# Recognition of an antibiotic biosynthesis monooxygenase by a minibinder

The starting design is a helical minibinder of 94 residues, set against an antibiotic biosynthesis monooxygenase from Gammaproteobacteria. Every structure and change in binding described here is computed rather than measured.

Target sequence: MIRVIYEWQVKRENLQEFSEAWEQTTVLVREMYQGAFGSTLLQDGLKVDHLLTIARWSSEEDWRNFWSSDNPPEVTKMSKLGNLVSIKIYEELGNHISK

Starting design: PEMYEGETEEEFRERERRNYEDDVELAIQLLKKLPKLIKNAMENLKSEEAKQEIREIVKQAAEDFKNVPSEPYAIALFIGRVWRRVNEVAQAAQ

Folding the sequences together gives this model.
């Protein structure tokens, strides 16, 4: 299992529309791609225009089937509303979050 | 869809128009991906059983499409689900 962490910069006036676009993208990606387990949207507690989206995937290979170019069509709405700053990929070594 | 707090009716209608156009473009892009996946699978799979399974998926999708709402995002989701089923068969046959 991996976590893919996307760092976004999203102007305050775009936050609501970005959140809606993120929900649509998450649903579509889960329906289309093997190994997609969804995403979490987080806002920095101090820098309100700094967001993270954290996706869970079965493997990096599965994720790269989705992220096979710099501008996947499934992500276009989000990319119009915010600036993607970075993508970082981590192996999930453990998870002790309660249900 | 609902108006955001502080949004004018004109702003809301423009956002709705933009969202509709974006959903249409998404559906078009997914329509382009699906035939490429099918062509690649038919050219590269050795299993005739897998190829036939993909043909049945495509045939059933054509029938199922008549029940899909005529909304661009609903069409995009439907295409995405067909894409996944084809890809699952192709992956399992490797």
């Amino acid at each position: 299992m991996i976590r893919v962490i996307y760092e976004w910069q999203v102007k305050r006036e775009n936050l609501q529309e970005f959140s809606e676009a993120w929900e649509q993208t998450t649903v579509l990606v889960r329906e289309m791609y093997q190994g997609a387990f969804g995403s979490t949207l987080l806002q920095d507690g101090l820098k309100v225009d700094h967001l993270l989206t954290i996706a869970r995937w079965s493997s990096e290979e599965d994720w790269r089937n989705f992220w096979s170019s710099d501008n996947p069509p499934e992500v276009t709405k989000m990319s119009k509303l915010g600036n993607l700053v970075s993508i970082k990929i981590y192996e999930e070594l453990g998870n002790h979050i309660s249900k | 869809p609902e108006m955001y707090e502080g949004e004018t009716e004109e702003e809301f209608r423009e956002r709705e128009r933009r969202n509709y156009e974006d959903d249409v473009e998404l559906a078009i892009q997914l329509l382009k991906k699906l035939p490429k996946l099918i062509k690649n699978a038919m050219e590269n799979l050795k299993s005739e059983e897998a190829k036939q399974e993909i043909r049945e998926i495509v045939k059933q999708a054509a029938e199922d499409f008549k029940n899909v709402p005529s909304e661009p995002y609903a069409i995009a989701l439907f295409i995405g689900r067909v894409w996944r089923r084809v890809n699952e068969v192709a992956q399992a046959a490797q």

The binder presents helices 1 and 3 to a largely helical surface. Its L26, L30, L77 and W83 cover a hydrophobic patch formed by target L28, M32, Y33 and P73. Around this patch, binder R18, D22, D23, K33 and R81 form salt bridges with target E17, K80, K77, E74 and E31, respectively. Each step mutates the template, meaning the best design so far.

1. Y73→E replaces a helix 3 tyrosine that rests on target Q24 and hydrogen-bonds to its backbone. With this mutation, the binder likely ranks below the template. The glutamate finds no lasting contact, suggesting that a short, charged side chain cannot replace the broad face of a ring. Y73 stays.

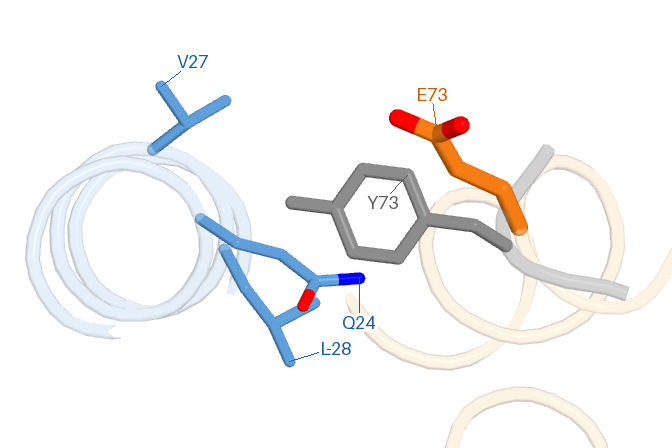
Y73→E beside target Q24, V27 and L28, with the old side chain gray, the new one orange and target residues blue. In every panel, a dashed line is a polar contact in that particular model; the description keeps to bonds found in a majority of the models.

2. L30→F alters a helix 1 contact with target L28 and M32, while R84→D replaces a helix 3 arginine that lies against target E31 and M32 and hydrogen-bonds to the R30 backbone. When both are introduced, predicted binding is greatly weakened, and neither is kept. F30 trades target L28 for E74, D84 retains only M32, and binder K33 loses its polar links. A carboxylate near target E31 may be repelled, although the added bulk at position 30 could also be responsible.

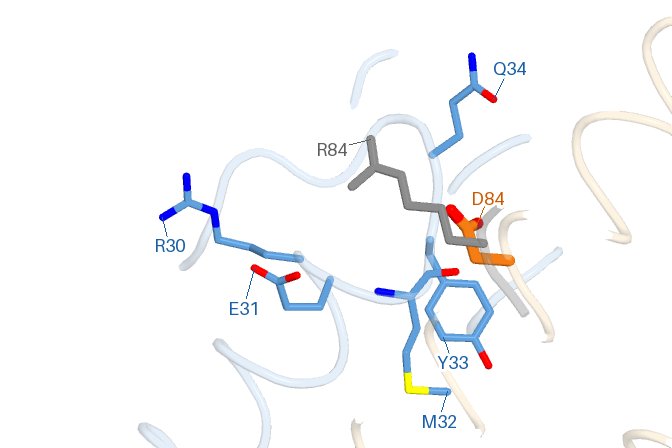
R84→D with target R30, E31, M32, Y33 and Q34.

3. W83→Y changes the helix 3 aromatic that sits on target M32 and Y33. Following this mutation, the binder is predicted to bind more strongly, and it becomes the template. Tyrosine keeps both contacts, and binder K33 now reaches target M32. The smaller ring may let its neighbours settle closer while still offering the aromatic face that suits a methionine.

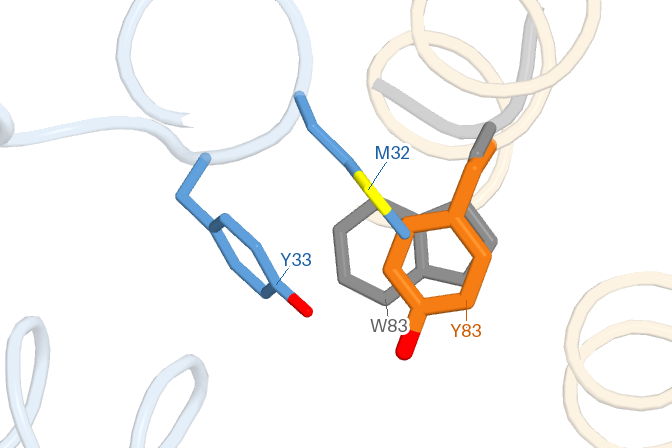
W83→Y with target M32 and Y33.

4. Y73→T, L77→F and Y83→I change helix 3 where it meets target Q24, L28 and the M32/Y33 pair, respectively. Following these mutations, the modelled complex is less stable, so the template stands. F77 spreads over target V27, L28 and E31, but T73 only grazes Q24 and I83 loses Y33. Both β-branched replacements seem too short for their sites, though any of the three mutations could contribute.

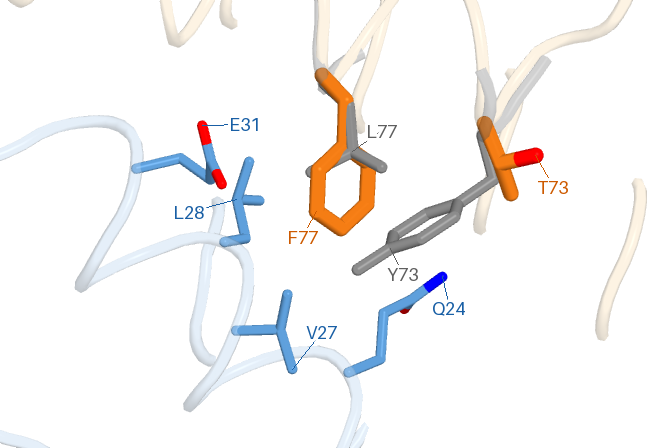
L77→F and Y73→T with target Q24, V27, L28 and E31.

5. E5→A removes a charge from a binder loop position that has no regular partner on the target. Carrying it, the binder is essentially unchanged in predicted binding, and E5 is retained. Alanine likewise makes no lasting contact, consistent with a position outside the interface.

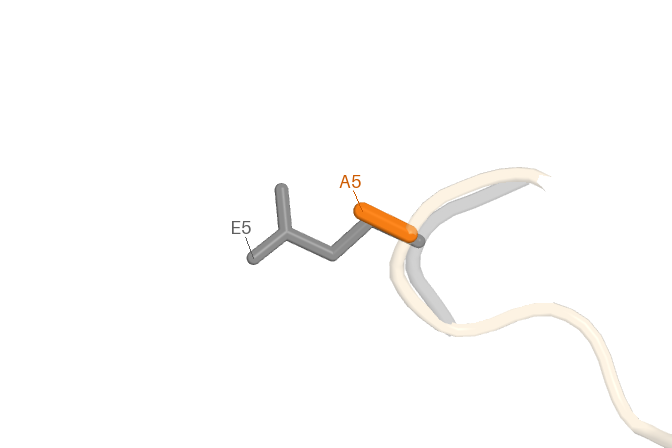
E5→A, with no target residue near enough to draw.

6. Y83→K puts a flexible cation in place of the ring on target M32 and Y33. With this mutation, the design is predicted to rank below the template, which keeps Y83. The lysine hydrogen-bonds to target Y33 and forms a salt bridge with E74, but leaves M32. Binder K33 also loses its M32 contact and its hydrogen bond to target Y33. The new polar links apparently do not repay the lost aromatic packing.

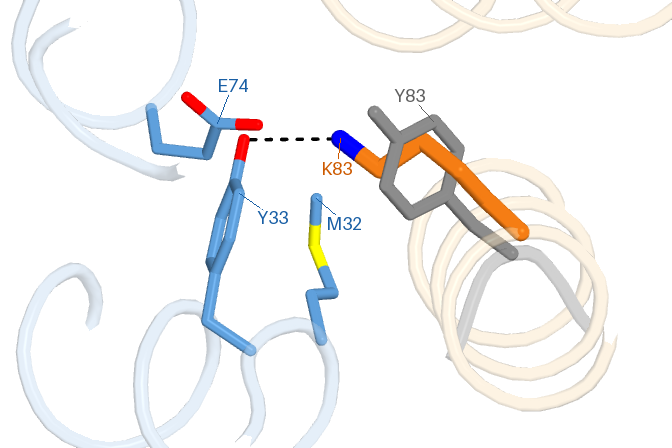
Y83→K with target M32, Y33 and E74.

7. A76→W enlarges a helix 3 residue that just brushes target L28, and R84→K replaces the arginine on target R30, E31 and M32. When the pair enters the template, computed binding is much weaker, and both are dropped. W76 lies on target Q24 and L28, binder Y73 loses its hold on Q24, and K84 hardly reaches the target. The indole may displace Y73, while lysine lacks the reach and multiple hydrogen-bond donors of arginine.

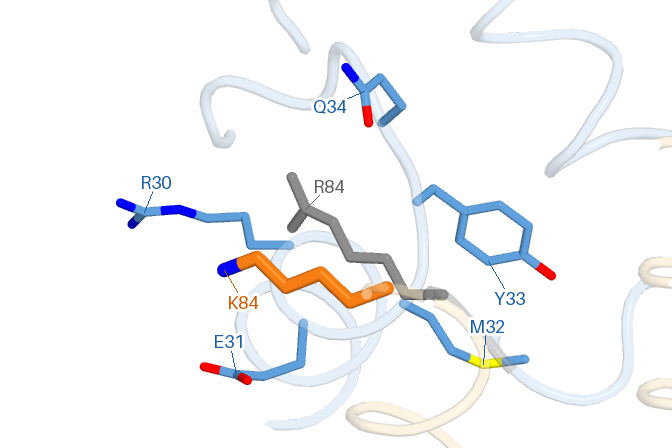
R84→K with target R30, E31, M32, Y33 and Q34.

8. D23→E lengthens the helix 1 partner of target K77, while Y83→M and R84→N alter the pair covering target R30 to Y33. Following these mutations, the binder is expected to bind far more weakly, and the template is retained. E23 loses the salt bridge and M83 has no steady contact. N84 hydrogen-bonds to target Q34 and the E31 backbone, so it remains engaged, but this seems insufficient to offset the losses.

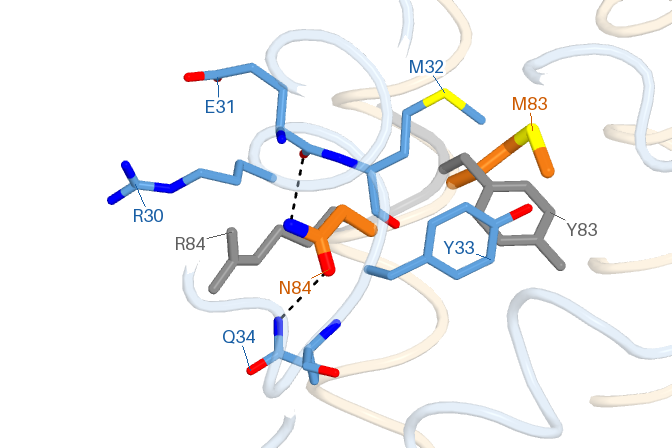
R84→N and Y83→M with target R30, E31, M32, Y33 and Q34.

9. Q29→I in helix 1, with Y73→S and R81→K in helix 3, changes the residues meeting target P73, Q24 and E31, respectively. The resulting complex is predicted to be less stable and is set aside. I29 still touches P73, but S73 scarcely reaches Q24, and K81 lies against E31 without a salt bridge. Either the missing ring or the missing ion pair could explain the decline.

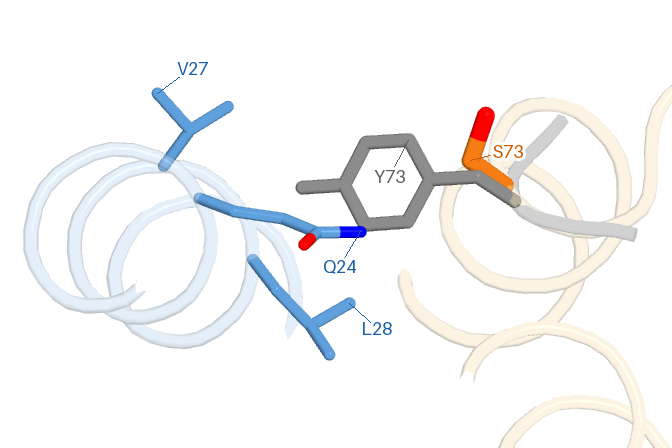
Y73→S with target Q24, V27 and L28.

10. T8→S changes a binder loop residue with no lasting target contact, and Y73→F removes the hydroxyl that bonds to the backbone of target Q24. Carrying both, the binder is improved in predicted binding and becomes the template. F73 still rests on Q24, and binder L77 gains target V27. The ring thus appears to matter more than its hydrogen bond, although a contribution from S8 cannot be excluded.

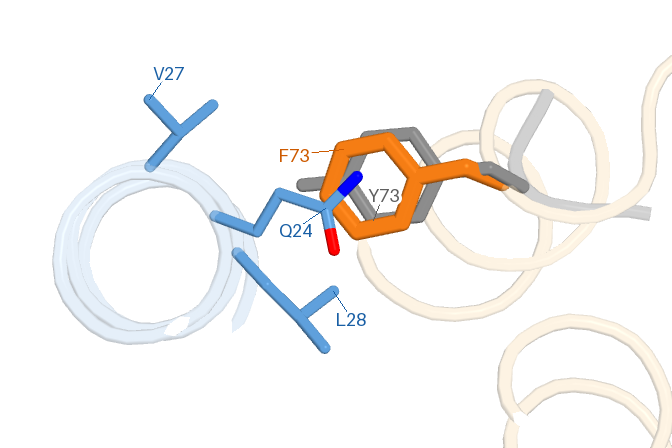
Y73→F with target Q24, V27 and L28.

11. L26→I changes a helix 1 contact with target L28 and P73, F73→L replaces the ring on target Q24, and Q91→P replaces a helix 3 glutamine that in this template hydrogen-bonds to target Q34. With all three, the binder likely ranks far below the template, and none is kept. I26 shifts to target T76 and K77, L73 stays on Q24, and P91 loses Q34. Proline and β-branched isoleucine suit helices less well than the residues they replace, which may compound the lost contacts.

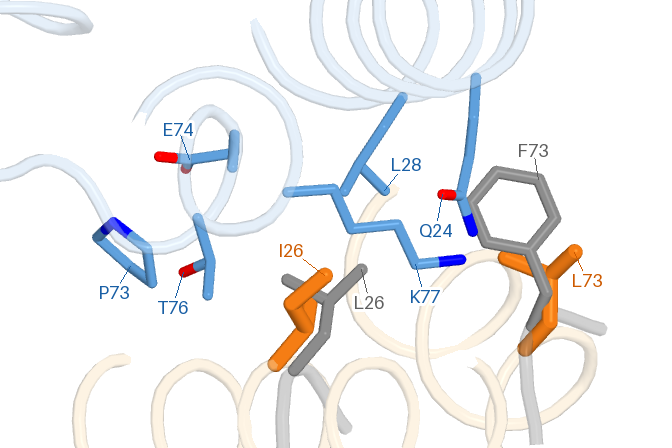
L26→I and F73→L with target Q24, L28, P73, E74, T76 and K77.

12. R15→N shortens a helix 1 residue lying against target E17, and Q91→S shortens the partner of target Q34. When these are introduced, modelled binding is sharply weakened, so the template stands. N15 only skims E17, and S91 makes no lasting contact. Long polar side chains may be needed to span these edges of the interface, though the two effects cannot be separated.

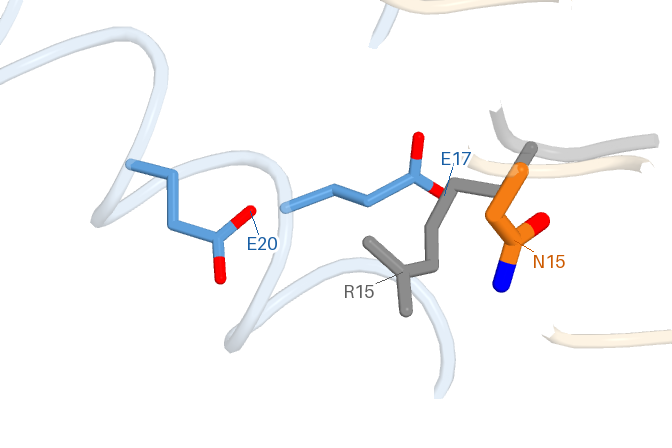
R15→N with target E17 and E20.

13. K59→A in binder helix 2 and S70→D in a loop alter residues without steady target partners. Following these mutations, the binder is predicted to bind about as strongly as before, and neither is adopted. Both positions remain unengaged, which probably explains the tolerance. Binder L77 adds a contact with target E31 without evident benefit.

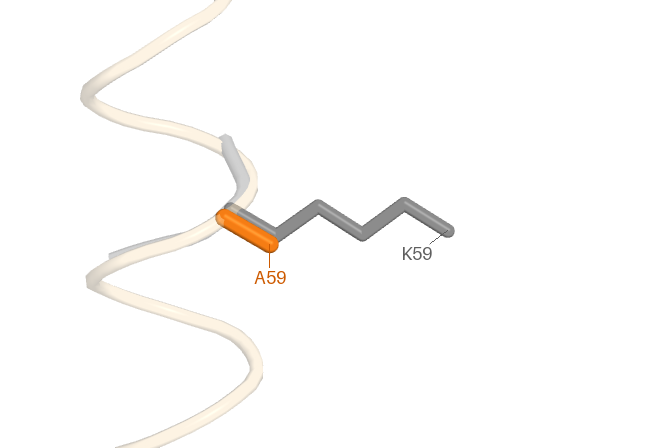
K59→A, with no target residue near enough to draw.

14. Y4→E replaces a loop tyrosine that covers target Q16, E17 and E20 and hydrogen-bonds to the last. It comes with D22→Q, at the helix 1 contact with target K77 and K80, and Q29→I, against target P73. Following these mutations, the computed complex is far less stable and is discarded. E4 keeps only Q16, Q22 keeps K77 but loses the K80 salt bridge, and I29 remains on P73. Bringing a carboxylate toward two target glutamates is a plausible part of the cost.

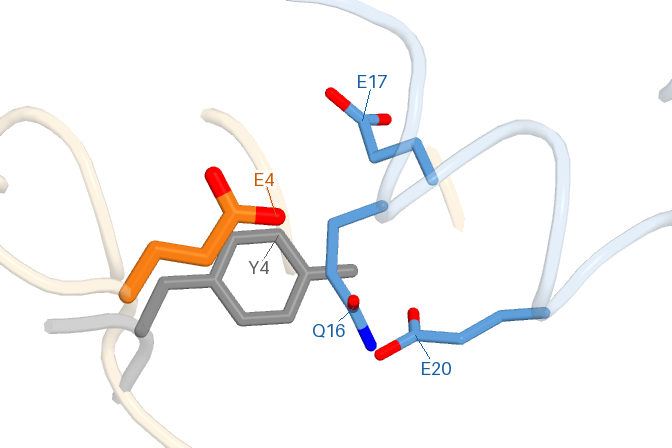
Y4→E with target Q16, E17 and E20.

15. L77→F enlarges the helix 3 leucine seated on target V27 and L28. Carrying it, the binder is impaired in predicted binding, and leucine stays. The ring adds target E31, but binder L30 loses target L28 and E74. Extra bulk here seems to disturb the neighbouring helix's fit, and may also have counted against step 4.

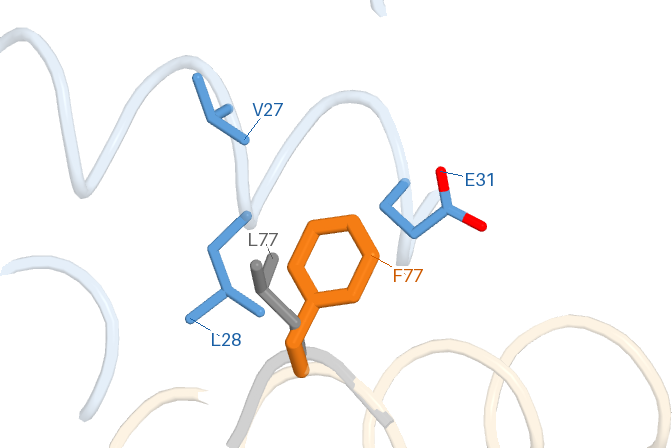
L77→F with target V27, L28 and E31.

16. D22→W replaces the aspartate that touches target K77 and pairs with K80, while P35→Q and L37→A change helix 1 residues with no lasting target contact. With these mutations, the binder likely ranks above the template, and all three are kept. W22 lies across target K77, K80 and L81, and binder N19 gains hydrogen bonds to target E17 and K77. The hydrocarbon stems of lysines can seat an indole, which may outweigh the lost salt bridge. Removing a helical proline could also help, so the credit cannot be assigned.

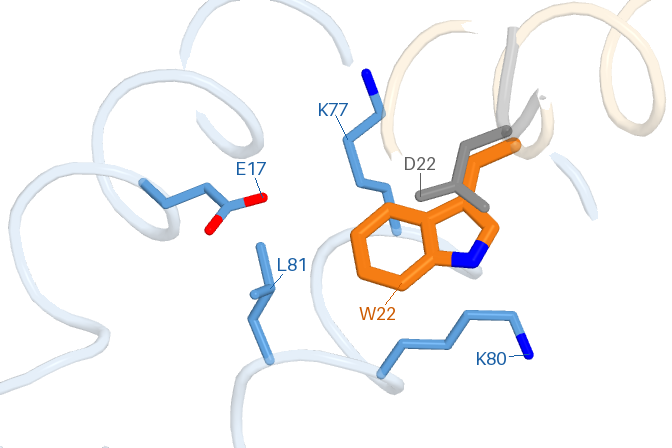
D22→W with target E17, K77, K80 and L81.

The best design combines T8→S, D22→W, P35→Q, L37→A, Y73→F and W83→Y. It is predicted to bind far better than the starting design, and its interface is modelled with confidence.

Final design: PEMYEGESEEEFRERERRNYEWDVELAIQLLKKLQKAIKNAMENLKSEEAKQEIREIVKQAAEDFKNVPSEPFAIALFIGRVYRRVNEVAQAAQ

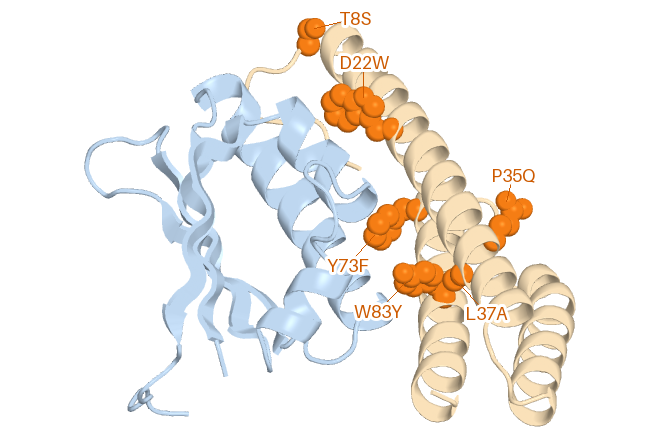
The final complex, with the target pale blue, the binder pale orange and side chains that differ from the start as orange spheres.

For this target, the predictions favor a closely fitted hydrophobic centre: leucines at binder positions 26, 30 and 77 around target L28, a ring at 73 on target Q24, and tyrosine at 83 on target M32 and Y33. On the less direct evidence of combined mutations, they also favor tryptophan at 22 across the target lysines, Y4 and R15 at the acidic edge, D23 and R81 in salt bridges, and R84 and Q91 as long hydrogen-bonding side chains.

The predictions disfavor glutamate at binder position 73, lysine at 83 and phenylalanine at 77, and every combination that replaces R84 fares much worse. A new contact is best judged together with the neighbouring contacts it displaces.